# A minibinder for an IrrE N-terminal-like domain

The target is an IrrE N-terminal-like domain-containing protein from the Parcubacteria group.

Target sequence: MEVLTDYVCWFFIKNMRQPDYQMVKETAQKVLNDNYVISPPIDIFDIANSYGFQINELDFGEEYNKVAGFITPKKRVIYINKNDSENRKKFSIAHELGHWLLHKKELETMPEKYAILLRIPLGQTENDPIEKEANCFAANLLVPKDMLDKHKGKDINEIAEIFAVSKDVIGFRMKFEYGN

Starting binder: MIVRKYTFDAMIDGDDIVIRITLFEDEDGNRFYLVAVTEENDGPIRTRYFAFDTPDIDPLDVLAEVIRRIRESR

Predicted complex (target, then binder):
């Protein structure tokens, strides 16, 4: 019993599910289609509002300076740190909306883990497939492939201005779509 | 805006833990708690965050729930 229990626990830890990036991309495209979005920049505030979410900007204070956002699904409010850049705020909203669209069960059962967004560089995301999916969703929603393709070959600063997102998001998207 | 702050010092399994509970109110009058838990042990200092979207909860009830979750994760 004890040996078997330890082995089963080790097996579950090693066999965490992989992120489903195809589902993420399809969901992001459906959101854009449903909101009639055809050109950058993407108005994430309008998209979130279309699902009944209010976006409230708050100063969380020094103790919570790593908190970028927080979602309350029952009240349909997304809180974002008002001290973040406008580009960071957009990503935070898209990330939390991603959890609501893709991960309702995880939001219900583990809200302390998935309702609160911490500032972590995109290339340093934890080995959590739920967080990887939410980040991938946010990046795909804010920088759709078909729109990005039209600006292939421009410098990264120009692309970031066109989509009104950070260069880090554009770099993530370029690597994801083109392998650069 | 911050409505009220609370700080509690605890010792759980020999680790010193500081629990900071903050009550917020947004411009629409909605209230929620954020909690920052700082743990000191023989390893690196670690901070965990919790959120409670039930503004009628007494901060002592928030504290009790946070302690319960910390113990469950150990």
């Amino acid at each position: 019993m004890e040996v078997l229990t330890d082995y089963v626990c080790w097996f579950f830890i090693k066999n965490m599910r992989q992120p489903d990036y195809q589902m993420v991309k399809e969901t992001a495209q459906k959101v854009l289609n449903d909101n009639y979005v055809i050109s950058p920049p993407i108005d994430i505030f309008d998209i979130a509002n279309s699902y009944g979410f209010q976006i409230n900007e708050l100063d969380f204070g020094e103790e919570y300076n790593k908190v970028a956002g927080f979602i309350t699904p029952k009240k349909r409010v997304i809180y974002i740190n008002k001290n973040d850049s406008e580009n960071r705020k957009k990503f935070s909203i898209a990330h939390e909306l991603g959890h609501w669209l893709l991960h309702k069960k995880e939001l219900e059962t583990m809200p302390e883990k998935y309702a609160i967004l911490l500032r972590i560089p995109l290339g340093q995301t934890e080995n959590d497939p739920i967080e990887k999916e939410a980040n991938c969703f946010a990046a795909n929603l804010l920088v759709p492939k078909d729109m990005l393709d039209k600006h292939k070959g421009k410098d990264i600063n120009e692309i970031a201005e066109i989509f009104a997102v950070s260069k880090d998001v554009i770099g993530f998207r370029m690597k994801f779509e083109y392998g650069n | 805006m911050i409505v009220r702050k609370y700080t509690f010092d605890a010792m759980i399994d020999g680790d010193d833990i500081v629990i900071r509970i903050t009550l917020f109110e947004d411009e629409d009058g909605n209230r929620f708690y954020l909690v920052a838990v700082t743990e000191e042990n023989d390893g690196p200092i670690r901070t965990r965050y919790f959120a409670f979207d039930t503004p009628d909860i007494d901060p002592l009830d928030v504290l009790a729930e946070v302690i319960r979750r910390i113990r469950e994760s150990r």

All structures and outcomes here are computed predictions, and none has been measured.

## The aromatic face of the sheet

Trial 1 pairs K5R with Y49V, and the prediction is unfavorable. Arginine keeps the lysine's salt bridge to the target's E63. On strand 4, the binder's Y49 lies against the target's Y64, V67 and L118; valine keeps Y64 and V67 but trades L118 for I116. The binder's R20 also stops packing on E63. The smaller side chain may cover this patch less well, though neither mutation is tested alone.

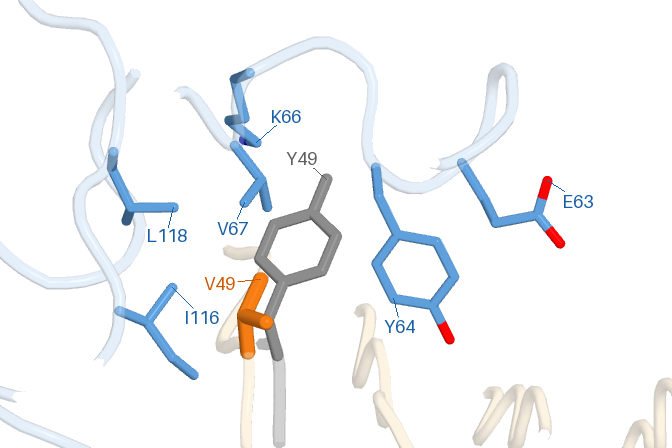
Y49V near the target's Y64, V67, I116 and L118, with the old side chain gray, the new one orange and target residues blue. Here and below, any dashes link polar atoms that lie close in one sampled model; only those that persist from model to model count as bonds in the text.

Trial 2 makes F32W and F50H, which our calculations indicate strongly disfavor complex formation. In the incumbent, still the starting design, F32 on strand 3 rests on the target's L58, F70 and Y79, and F50 on strand 4 meets its E112. The variant has no reliable pose, so it is only a guess that tryptophan is too bulky for that hydrophobic patch.

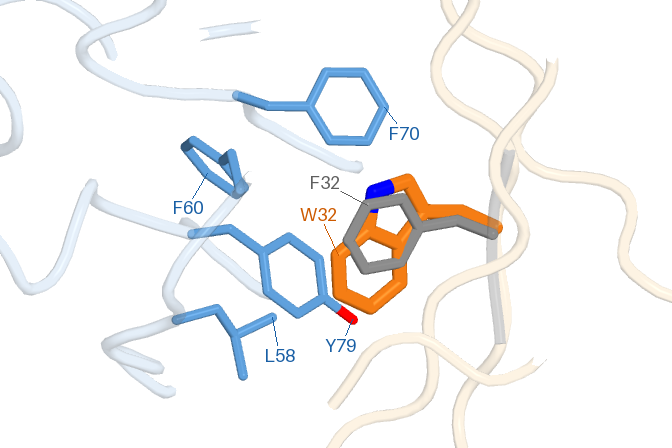
F32W with the target's L58, F60, F70 and Y79.

Trial 3, with F32T and R69S, gives a weaker predicted binder than the incumbent. Threonine still touches the target's F70 and Y79 but falls short of L58, and serine on the binder's helix gives up the salt bridge to E112. The binder's F24, L34 and Y49 pick up hydrophobic contacts, apparently too little to compensate.

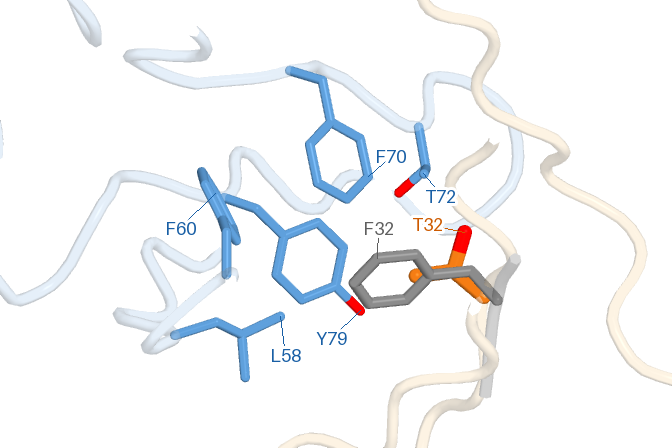
F32T with the target's L58, F70 and Y79.

## Around the target's E63 and E112

Trial 4 brings A36K and R69Q, and we'd expect stronger binding than the incumbent's. On strand 3, alanine touched only the target's Y64; lysine keeps that contact and reaches E63, pairing with its negative charge. Glutamine gives up the E112 salt bridge and just grazes the target's L117. The pose shifts: the binder's L34 gains the target's F70, while K5 lets go of E63 and F50 of E112. The new lysine is the likelier source of the gain, though it is not isolated. Both mutations carry forward.

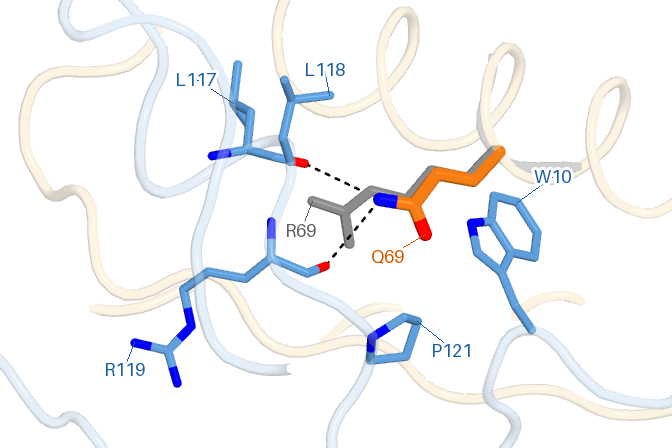
R69Q near the target's L117, L118 and R119, with the old binder laid onto the new pose.

Trial 5 combines V35S, F50Y, A51P and Q69L, and against the incumbent it wins on predicted affinity. On strand 4, alanine touched only the target's F70, whereas proline's compact ring also fits against P111, E112 and I116. Tyrosine next door restores packing on E112. Position 35 stays marginal, and L69 makes no lasting contact.

The pose shifts again. The binder's F24 reaches the target's L58, L34 reaches I116, and K36 hydrogen-bonds to the E63 backbone, while R20 loses its backbone bond to Y64. Broader packing plausibly explains the result, and this variant becomes the incumbent.

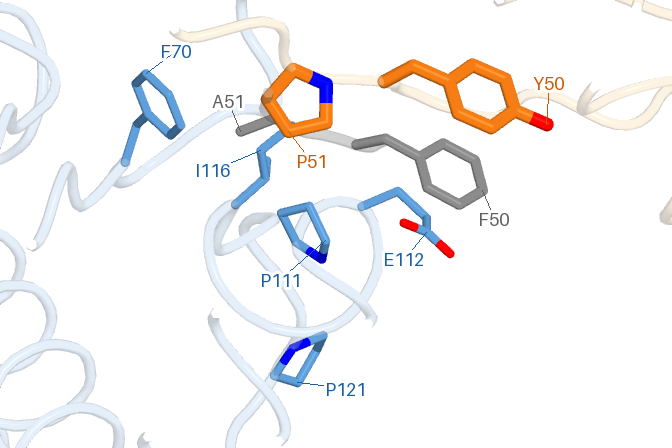
A51P and F50Y with the target's F70, P111, E112 and I116.

Trial 6 introduces E25Q and P51L: predicted binding deteriorates. Position 25 on strand 2 loses only a glancing touch on the target's L58. Leucine at 51, like the earlier alanine, holds F70 but misses P111, E112 and I116. Several of the previous trial's gains at F24, L34 and K36 disappear, although the binder's L69 now meets E112. Proline's shape seems to matter here more than hydrophobic bulk.

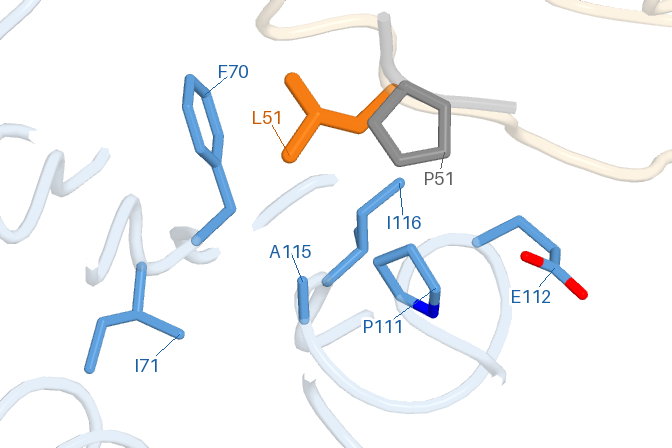
P51L with the target's F70, P111, E112 and I116.

## The loops and the adjoining strands

Trial 7 makes M11E, E27P and A64E, with no real predicted effect. Binder positions 11 and 64 have no lasting target contact before or after, and the loop proline at 27 merely brushes the target's N56 and L58. The binder's L34 slips off I116 at no evident cost. The incumbent stays.

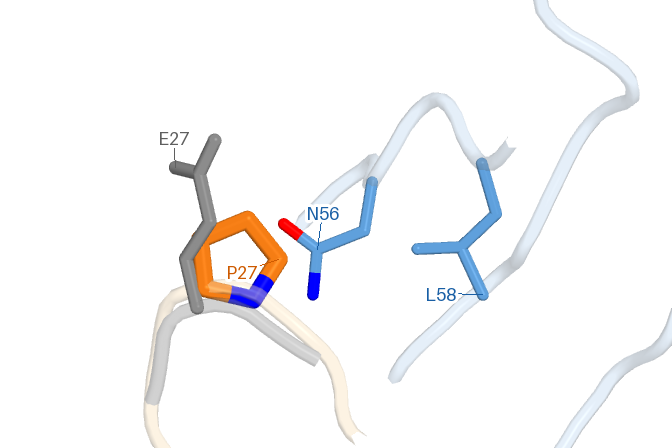
E27P beside the target's N56 and L58.

Trial 8 takes Y49F, D53A and S73A, and our calculations indicate that they disfavor the complex. Phenylalanine keeps the tyrosine's partners, and position 73 stays out of the interface. In the loop after strand 4, D53 packs on the target's T72 and K75 and pairs with the lysine's charge; alanine retains only T72. The binder's R31 also loses its backbone hydrogen bond to K75, so releasing that lysine is the probable cost.

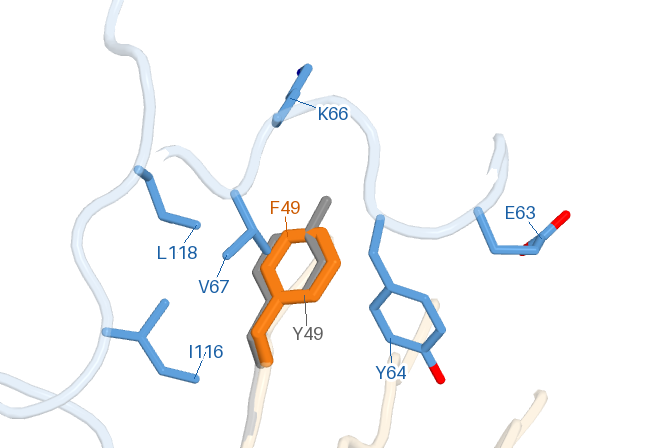
Y49F with the target's Y64, V67 and L118.

Trial 9 carries I21M, F24A, D28Q and Y49I, and is predicted to be a much weaker binder than the incumbent. There, I21 is peripheral, D28 hydrogen-bonds to the target's Q54, F24 on strand 2 covers its L58, F60 and Y64, and Y49 also leans on Y64. No trustworthy pose emerges. Removing both rings could strip much of the hydrophobic contact, but the blame cannot be divided.

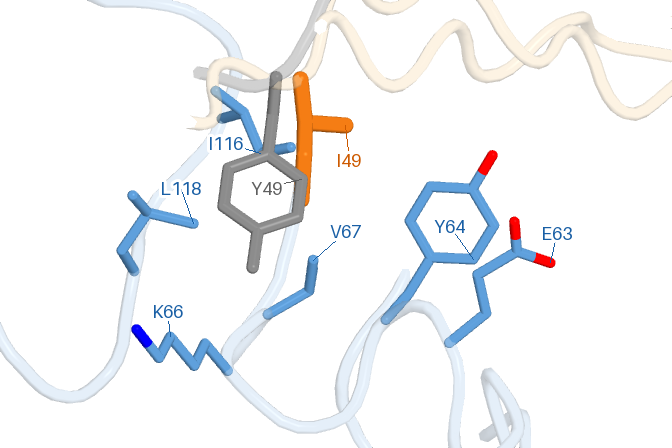
Y49I with the target's Y64, V67 and L118.

Trial 10 pairs I2M with F24A, and we'd expect far weaker binding than the incumbent's. The model cannot place this variant with confidence. The binder's I2 only skims the target's F60 and G61, so suspicion falls on F24A, shared with trial 9: a methyl group can hardly replace a ring spanning L58, F60 and Y64.

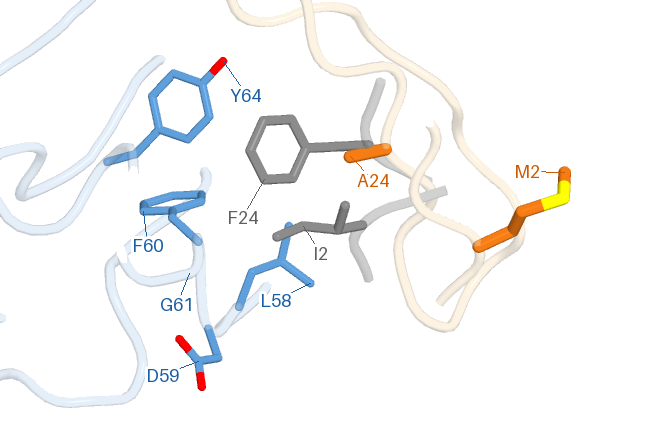
F24A and I2M with the target's L58, F60, G61 and Y64.

Trial 11 makes R20T, I21V, D53A and L69Q, and loses to the incumbent on predicted affinity. Threonine on strand 2 still packs on the target's E63 but cannot form arginine's salt bridge, although the binder's K5 regains one there. V21 and Q69 make only faint contact. A53 again keeps the target's T72 and loses K75, and the echo of trial 8 suggests that this charge pair matters.

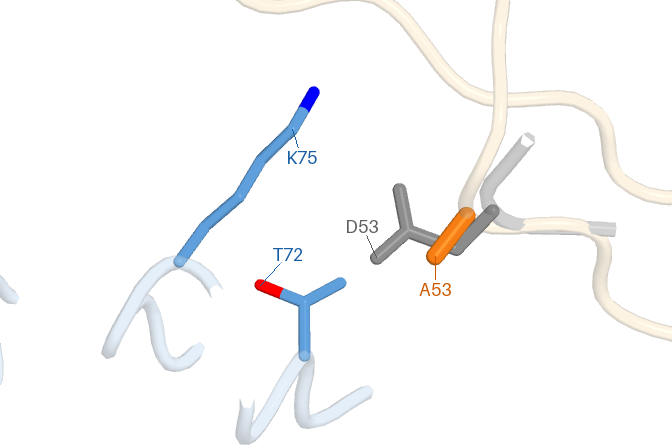
D53A with the target's T72 and K75.

## Along the target's L58 to V67 stretch

Trial 12 tries F24M and R48G: predicted binding falls below the incumbent's. Methionine holds the target's F60 and Y64 but loses L58, and the binder's L34 loses I116. A flexible chain probably fills this site better than alanine but less well than a flat ring. Position 48 has no stable target contact either way, though glycine could loosen strand 4.

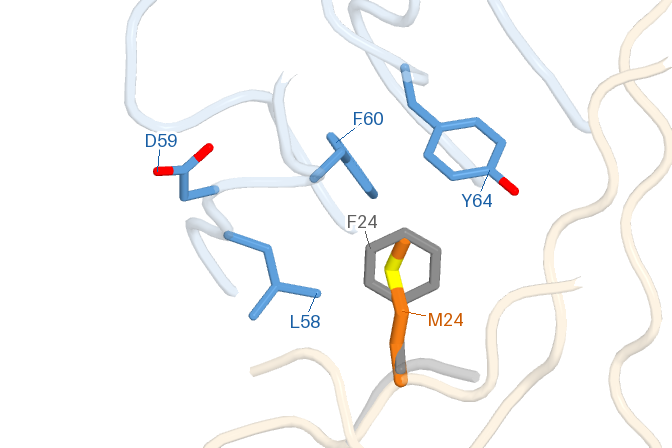
F24M with the target's L58, F60 and Y64.

Trial 13 brings K5Q, R20I and E27P, and the prediction is favorable. Isoleucine packs on the target's E63 without arginine's salt bridge, glutamine on strand 1 lightly touches E63 and Y64, and P27 just brushes N56, as glutamate did. These contacts do not explain the gain. Isoleucine suits a β-strand and proline may stiffen the loop, but both ideas are conjecture. All three mutations enter the incumbent.

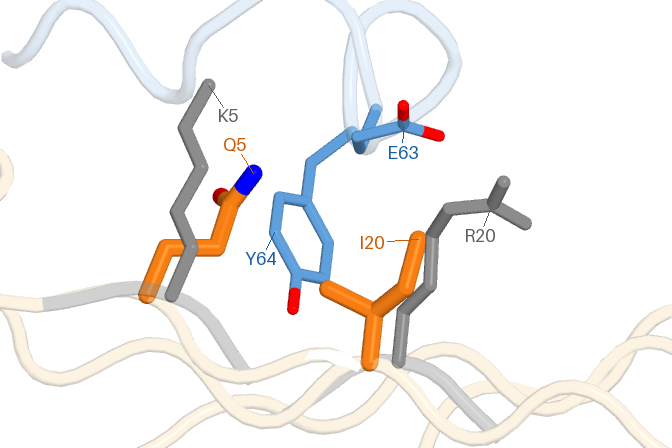
R20I and K5Q with the target's E63 and Y64.

Trial 14 makes I17A and Y49F, which our calculations indicate are about neutral toward complex formation. Position 17 is off the interface, and phenylalanine again packs on the target's Y64, V67 and L118. The tyrosine hydroxyl looks dispensable, which strengthens the case against D53A in trial 8. The incumbent is retained.

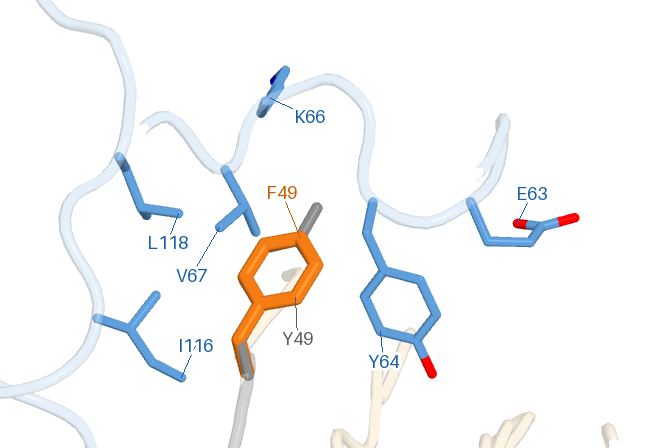
Y49F with the target's Y64, V67 and L118.

## Polar and aromatic contacts across the sheet

Trial 15, with D26E, F32W and Y49A, yields a far weaker predicted binder than the incumbent. On strand 2, D26 hydrogen-bonds to the target's N56 and Y79, an arrangement that a longer glutamate might upset. Alanine removes the ring at 49, and tryptophan at 32 again coincides with the lack of a dependable pose. Any of these could be responsible.

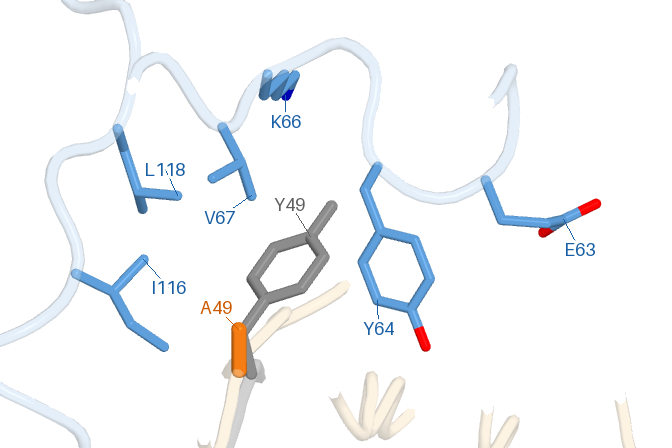
Y49A with the target's Y64, V67 and L118.

Trial 16 combines T22W, S35M, K36N and D53E, and we'd expect binding far below the incumbent's. There, T22 on strand 2 packs on and hydrogen-bonds to the target's Y64, K36 pairs with E63, D53 pairs with K75, and S35 is marginal. Tryptophan may crowd Y64, asparagine lacks lysine's reach and charge, and glutamate keeps the charge but lengthens the side chain. With no credible pose, these effects cannot be separated.

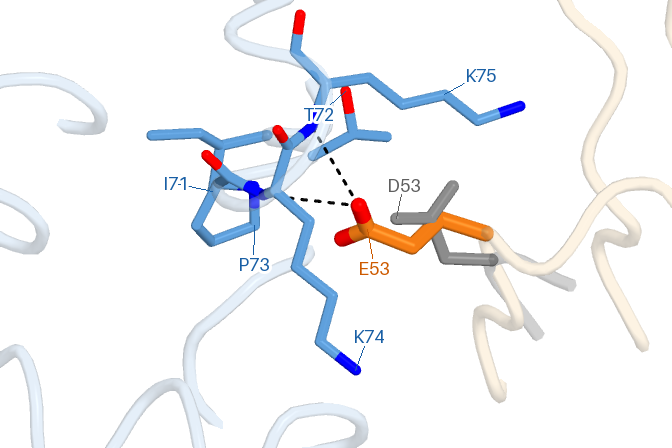
D53E with the target's T72, K74 and K75.

Trial 17 makes T22I, P27R, F32K and Y49K, and loses heavily to the incumbent on predicted affinity. Position 27 is peripheral, but isoleucine lacks the hydroxyl that suits T22 to the target's Y64, and lysines replace the rings lying on its F70 and V67 patches. Burying charge there would be costly, though no convincing pose is available to support that reading.

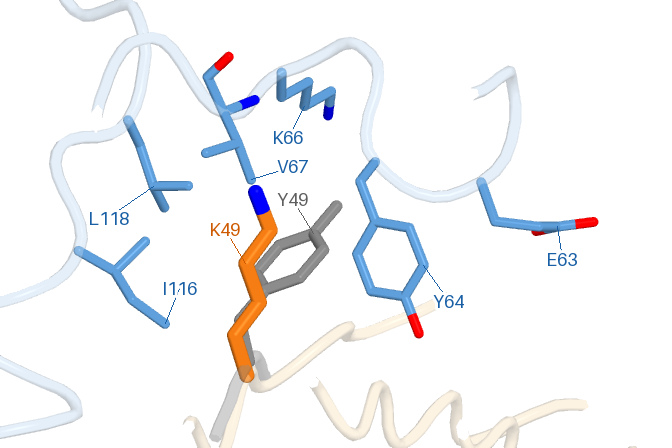
Y49K with the target's Y64, V67 and L118, the variant laid onto the earlier design's pose.

## What the target wants

The best design overall comes from trial 13. It carries K5Q, R20I, E27P, V35S, A36K, F50Y, A51P and R69L, and is predicted to bind far better than the start, with a confidently modelled interface.

Final binder: MIVRQYTFDAMIDGDDIVIIITLFEDPDGNRFYLSKVTEENDGPIRTRYYPFDTPDIDPLDVLAEVIRLIRESR

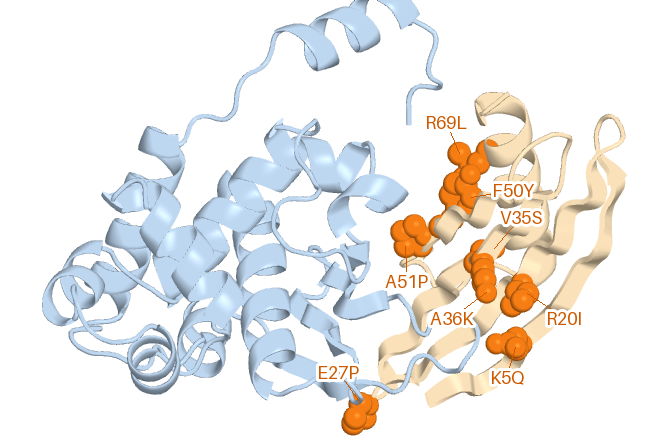
The final complex, with the target pale blue, the binder pale orange and side chains that differ from the start as orange spheres.

The predictions favor a sheet with a hydrophobic center. Phenylalanine at binder position 24 covers the target's L58, F60 and Y64, and another at 32 covers L58, F70 and Y79. Between them, L34 packs on F60, Y64 and F70 and makes a backbone hydrogen bond to Y64. Position 49 accepts tyrosine or phenylalanine against Y64, V67 and L118. Proline at 51 fits among F70, P111, E112 and I116, with Y50 alongside on E112.

Around that center, the predictions favor well-placed polar groups: the binder's T22 bonding to Y64, D26 to N56 and Y79, K36 pairing with E63, and D53 with K75, which N30 and the R31 backbone also engage. Salt bridges from binder positions 5, 20 and 69 appear expendable.

The predictions argue against shrinking the rings at 24, 32 and 49, putting tryptophan at 32 or lysine on the hydrophobic patches, replacing P51 with leucine, and removing the charge at 53. Every trial changes several residues, so these preferences remain inferences, firmest where they recur, as with F24A and D53A.